How does a small helical protein hold on to a row of β-strands, where greasy side chains lie among acids and bases? It must cover the nonpolar surface without leaving a charge or a backbone group stranded. The target here is a Nocardia protein of the 4'-phosphopantetheinyl transferase superfamily.

Target sequence: MTSNQLAPRWRTAGNRLAVDGMGARRIHRAGIDLGDVERIGVTVRRRGDDLAQRVCTTAELAALDDPIAGLTALFSMKESVVKVLGGMPRGGRYADIEIGPAAEVRPIALRGEFARWADRNAVTIVAGYAEVAPRLLLSWALASTEDGAR

The starting binder, a 64-residue minibinder: MDKYKEKFLKVFRRISSGGFTIEEILVQAYLDMSKRQRKSFKELIKVIFGEDAVKAVEKAAKER

This is the structural model for those sequences.
Amino acid sequence: MTSNQLAPRWRTAGNRLAVDGMGARRIHRAGIDLGDVERIGVTVRRRGDDLAQRVCTTAELAALDDPIAGLTALFSMKESVVKVLGGMPRGGRYADIEIGPAAEVRPIALRGEFARWADRNAVTIVAGYAEVAPRLLLSWALASTEDGAR
Amino acid sequence: MDKYKEKFLKVFRRISSGGFTIEEILVQAYLDMSKRQRKSFKELIKVIFGEDAVKAVEKAAKER
């Protein structure tokens, strides 16, 4: 049973993006997360590569510049994507979410249950983050229905 | 303007362009956070918007 109590205002407010003469653009859902760089650093020191191996795709690992801050951003953005879905789907893995290359707004490639959810809802997902205090990242993800033009 | 405040607001302007008010976004984000995250988030809200905003978010979240 669908219990998307987190999104009702988000769906209603999304209709305000329709603009004159263009097709309606709707934000289906949004997710927000806080990434604590110091807490991730503690986890990495205690467990080595365990978190990165669980969270990252091969491409994401290869592209990491800062292994702690970068991992924090990736993990937080993926948590924001999970919040868009209302929780981790059964059988879902963080590696089923691939964050696109560094940019203010990053395309998200989805696999498995995440892809199925996006297909059922006819949405695409983008994500990003910003450092909003020392060592604290605010991440976001948005699912919208449109042509995918940026 | 403080660089952190501007970065925070830029995130919320992006979501707000989807038709949400800042208050709606703050309340929803707060509800989706763990207890540890909520403590940090409230401090961030206090620094950026003031104590009255923290109280408003807590009240709105409790009403849900």

Every structure and outcome here is computed, and none is measured in a laboratory. Mutations are always in the binder, and each design is compared with the baseline, the best design so far.

What happens with asparagine in place of Lys7 and lysine in place of Gln37?

Result: The pair is expected to help, and becomes the baseline. Lys7 only grazes the target, whereas Asn7 hydrogen-bonds to the backbone of target Glu131. Lys37 turns a hydrogen bond with target Asp33 into a salt bridge and keeps the bond to the backbone of target Leu34. Either could explain the gain.

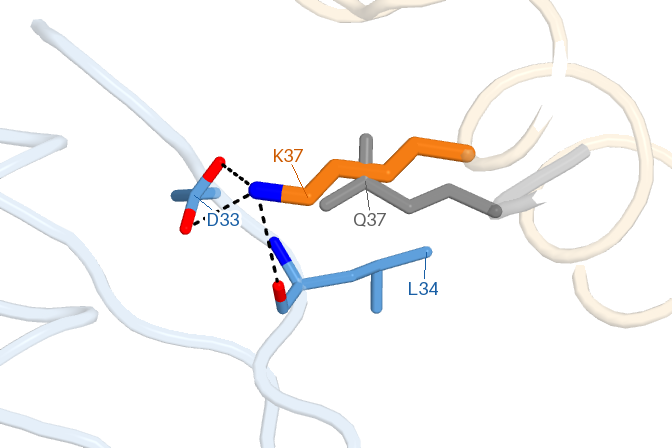
Lysine in place of Gln37 beside target Asp33 and Leu34, with the old side chain gray, the new one orange and target residues blue. Each close-up shows one of several predicted models, with close polar atoms joined by dashes; only those that persist from model to model count as bonds in the text.

What about valine in place of Gly18 and alanine in place of Ile48?

Result: These are expected to help, and both are kept. At the end of helix 1, valine supplies a side chain that settles against target Ala18 and Ile27. Position 48 makes no lasting contact either way. The binder also shifts, and its Arg36 pairs with target Asp36.

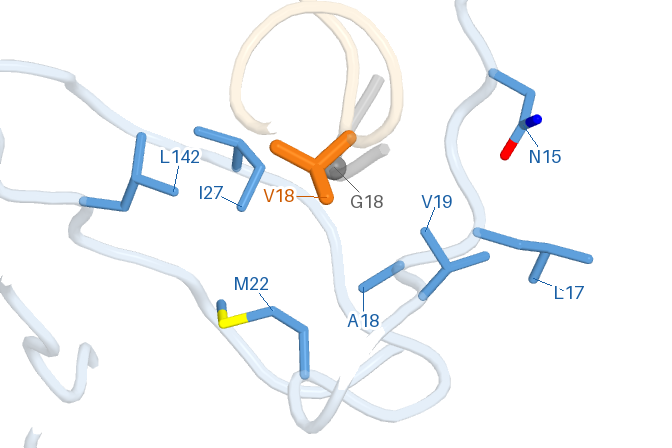
Valine in place of Gly18, with target Ala18, Ile27 and their neighbors.

How does a design fare with isoleucine in place of Val11, alanine in place of Leu31, tryptophan in place of Phe49 and valine in place of Ala53?

Result: Together they are expected to help, giving a new baseline. Ile11 meets target Leu138 and Trp140 as valine does, perhaps filling the space better. Position 31 stays out of contact, while 49 and 53 leave target Trp10. As the binder moves, its Gln28 bonds to the backbone of target Ala30. No single mutation can claim the credit.

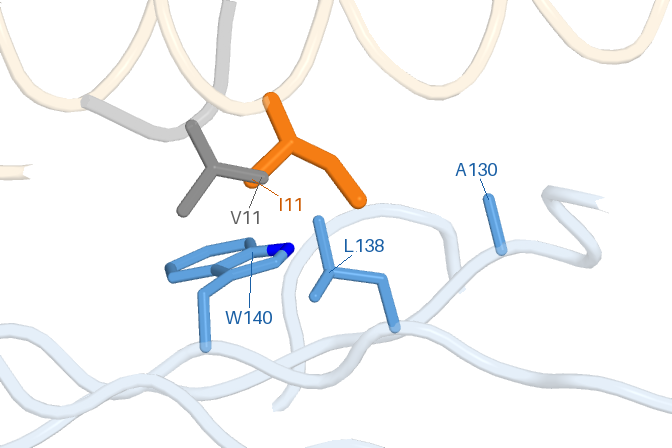
Isoleucine in place of Val11, with target Ala130, Leu138 and Trp140.

What follows from serine in place of Val18 and glutamine in place of Met33?

Result: The combination is expected to hurt, so the baseline stands. Ser18 trades target His28 for Leu142. In the loop, Met33 rests on target Asp33 and Leu34, while Gln33 bonds to the backbone of target Ile32 and Leu34. The new bonds may not repay the lost nonpolar packing.

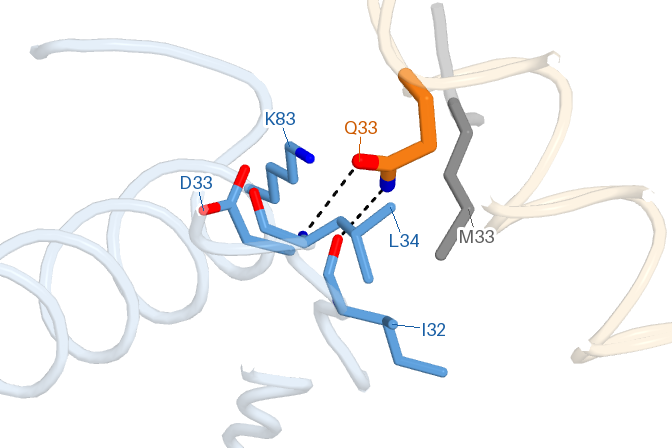
Glutamine in place of Met33, with target Ile32, Asp33, Leu34 and Lys83.

What of valine in place of Ile15 and leucine in place of Ala29?

Result: This design is expected to hurt badly and is dropped. The shorter Val15 gives up target Leu142 for Ala30, and Leu29 puts more bulk against target Ile32. The binder shifts, pulling its Phe20 off the target strand from His28 to Ala30. Close steric fit seems to matter here.

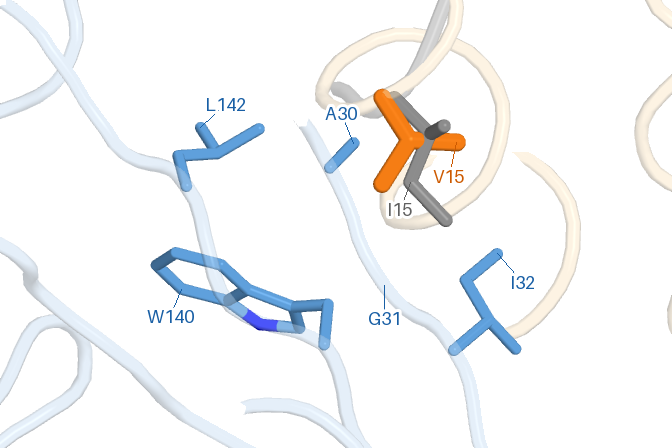
Valine in place of Ile15 near target Ala30, Ile32 and Leu142, with the old binder overlaid on the new pose.

And glutamine in place of Ser40, with leucine in place of Arg64?

Result: Little change is expected, and the baseline stays. Gln40 reaches farther than serine, bonding to target Asp36 and touching Leu136. Meanwhile, terminal position 64 leaves target Pro8, and the binder's Gln28 loses its bond to the target backbone. Gains and losses may cancel.

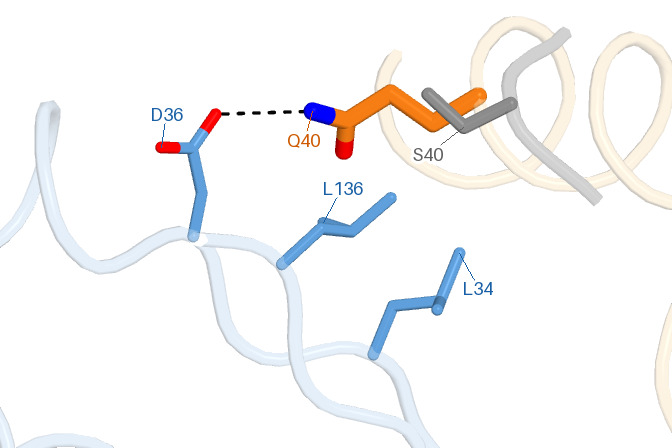
Glutamine in place of Ser40, with target Leu34, Asp36 and Leu136.

What comes of asparagine in place of Phe8 and lysine in place of Arg64?

Result: Expect these to hurt severely; neither is kept. The Phe8 ring in helix 1 spans target Val132 and Leu138, but small, polar asparagine reaches only Val132. Lys64 leaves target Pro8, a loss the previous design tolerates, so suspicion falls on position 8.

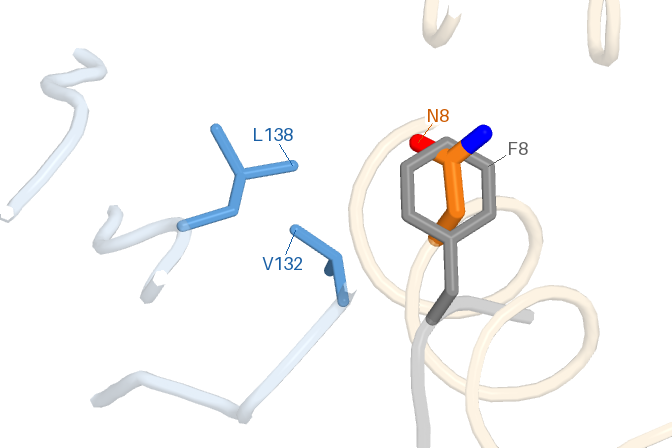
Asparagine in place of Phe8, with target Val132 and Leu138.

How about lysine in place of Glu24 and phenylalanine in place of Leu44?

Result: The pair is expected to hurt greatly and is set aside. Reversing the charge at 24 breaks a salt bridge with target Arg9. In helix 3, Phe44 adds target Ala133 and Leu136 to leucine's contact with Val132. Touching more residues does not guarantee a better fit.

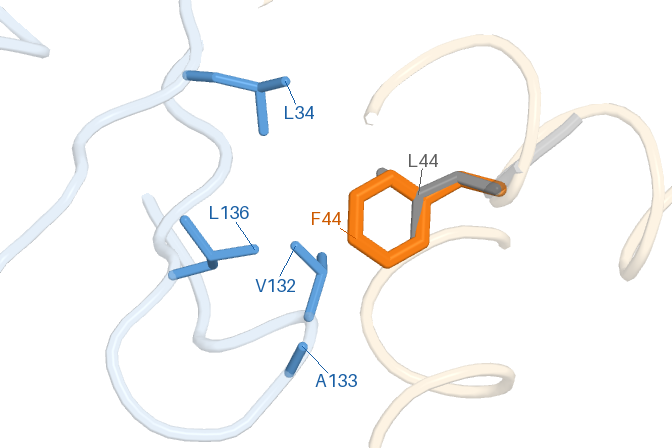
Phenylalanine in place of Leu44 near target Val132, Ala133 and Leu136, with the old binder overlaid.

What do isoleucine in place of Phe20 and glutamate in place of Ala60 do?

Result: They are expected to make little difference, leaving the baseline unchanged. Ile20 holds target His28 and Arg29 but loses Ala30, while Glu60 exchanges target Leu6 for a salt bridge with Arg11. The loop apparently can manage without an aromatic ring.

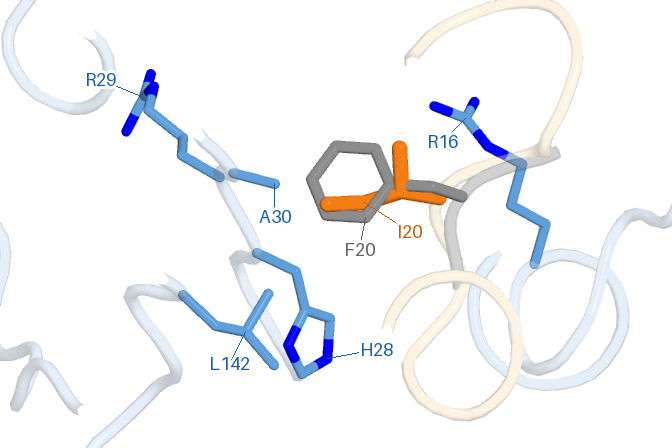
Isoleucine in place of Phe20 near target His28, Arg29 and Ala30, with the old binder overlaid.

What if we put glutamate in place of Ile11 and arginine in place of Glu24?

Result: This is expected to hurt a great deal, and is not retained. Glu11 hydrogen-bonds to target Trp140, but brings a charge against target Ala130 and Leu138, where shedding water is probably costly. Arg24 also forfeits the salt bridge with target Arg9.

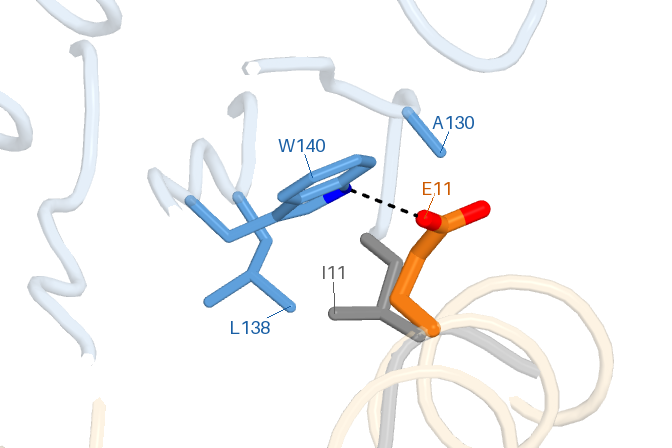
Glutamate in place of Ile11 near target Ala130, Leu138 and Trp140, with the old binder overlaid.

What happens with valine in place of Ile15, isoleucine in place of Ala29, glutamine in place of Asp32 and tyrosine in place of Ala60?

Result: The set is expected to hurt badly and is discarded. Val15 retains neither target Ile32 nor Leu142, touching Ala30 instead. Ile29 extends to target Leu138, Gln32 leaves target Lys83 for the Leu34 backbone, and Tyr60 loses contact. The binder's Phe12 comes off target Ile32 and Leu138, possibly displaced by the bulk at 29.

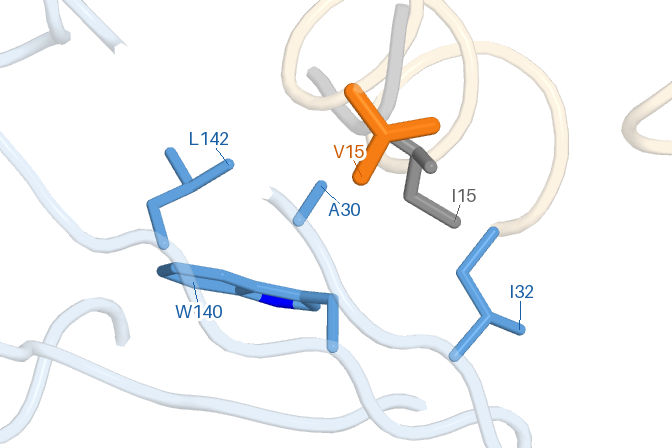
Valine in place of Ile15 near target Ala30, Ile32, Trp140 and Leu142, with the old binder overlaid.

What about glutamine in place of Asp32 and lysine in place of Leu44?

Result: These are expected to hurt severely, and the baseline remains. No reliable binding arrangement emerges, so new contacts cannot be read. A charge replacing leucine against target Val132 is a plausible cause, as is disturbing the contact with target Lys83.

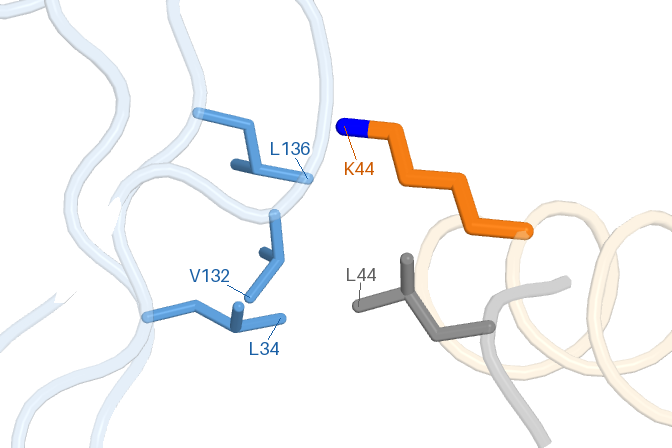
Lysine in place of Leu44 near target Leu34, Val132 and Leu136, with the variant laid onto the baseline pose.

How do isoleucine in place of Phe8 and arginine in place of Met33 fare?

Result: Both are dropped, since together they are expected to hurt greatly. Like asparagine, Ile8 keeps target Val132 but misses Leu138, suggesting that reach matters as well as greasiness. Arg33 loses methionine's contacts, and the shift brings binder Asp32 near target Asp33, acid against acid.

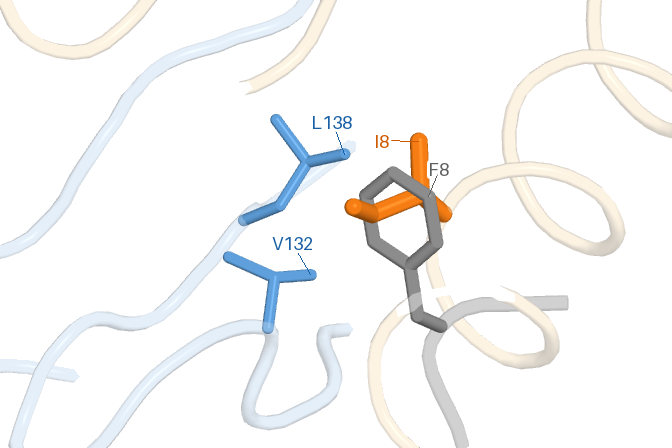
Isoleucine in place of Phe8, with target Val132 and Leu138.

What follows from glutamate in place of Tyr4, alanine in place of Glu24, leucine in place of Ile25 and methionine in place of Arg36?

Result: The design is expected to hurt and is passed over. Tyr4 covers target Glu131 through Pro134; glutamate covers less and probably repels Glu131. Ala24 and Met36 give up salt bridges with target Arg9 and Asp36, while position 25 remains marginal.

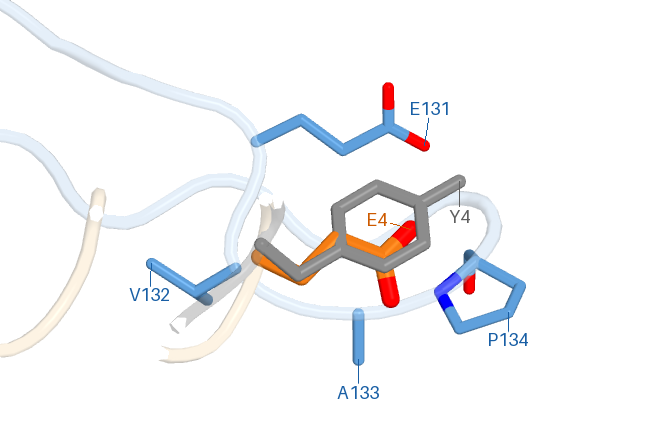
Glutamate in place of Tyr4, with target Glu131, Val132, Ala133 and Pro134.

And valine in place of Ile15, arginine in place of Phe20, arginine in place of Gln28 and leucine in place of Arg64?

Result: Expect this to hurt, so the baseline holds. Val15 now keeps target Ile32 and Leu142 and adds Ala30 and Trp140, but the other three lose their contacts. Those losses, including Phe20's hold on target His28 through Ala30 and Gln28's on Trp10 and Ala30, may explain the decline.

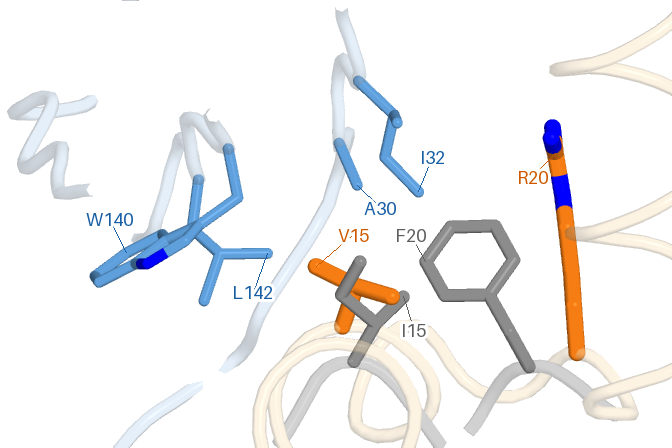
Valine in place of Ile15 and arginine in place of Phe20 near target Ala30, Ile32, Trp140 and Leu142, with the old binder overlaid.

What comes of aspartate in place of both Glu23 and Glu24, serine in place of Asp32 and arginine in place of Ala60?

Result: No real change is expected, and the baseline is kept. Ser32 hydrogen-bonds to target Lys83, which Asp32 simply rests against. Positions 23, 24 and 60 end up without lasting contacts. The salt bridge to target Arg9 thus seems dispensable here, so its loss alone may not explain the earlier declines.

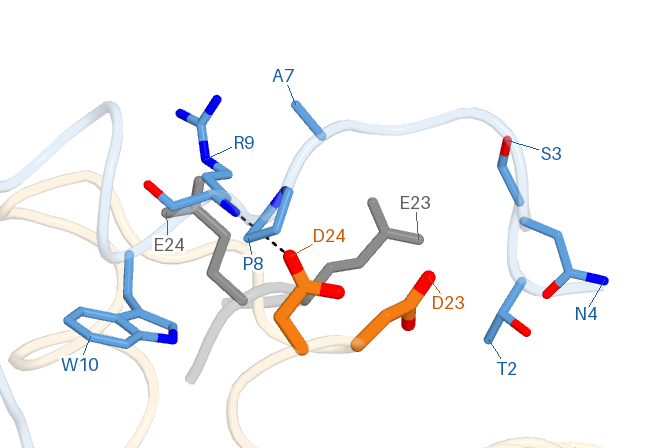
Aspartate in place of Glu23 and Glu24, with target Pro8, Arg9, Trp10 and their neighbors.

The best design is the third, carrying Asn7, Ile11, Val18, Ala31, Lys37, Ala48, Trp49 and Val53. It is predicted to be far better than the start, with a confidently modelled interface.

Its sequence: MDKYKENFLKIFRRISSVGFTIEEILVQAYADMSKRKRKSFKELIKVAWGEDVVKAVEKAAKER

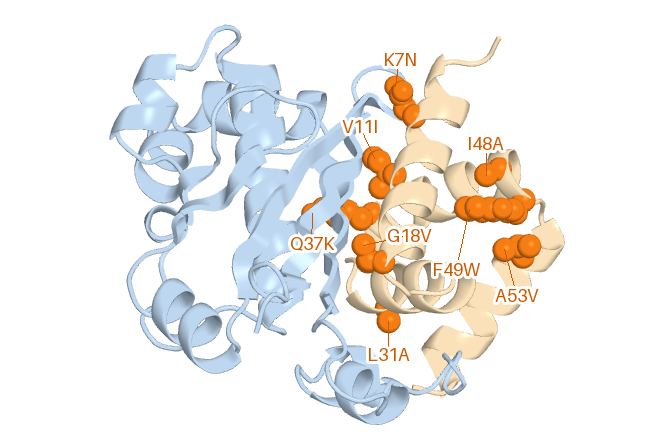
The final complex, with the target pale blue, the binder pale orange and the mutated side chains as orange spheres.

So what does this target want? Although mutations always come in groups, the predictions favor a nonpolar core of binder Phe8, Ile11, Phe12 and Ile15 over target Ile32, Val132, Leu138, Trp140 and Leu142. Around it they favor Tyr4, Met33, Leu44, a small residue at 29, and nonpolar side chains at 18 and 20.

At the rim, they favor binder Asn7 and Gln28 bonding to target backbone, with Lys37 facing target Asp33, Arg36 facing target Asp36, and Lys10 and Arg14 facing target Glu104. They disfavor shrinking Phe8 or Ile15, enlarging Ala29, placing charge at 11 or 44, and setting an acid beside target Glu131.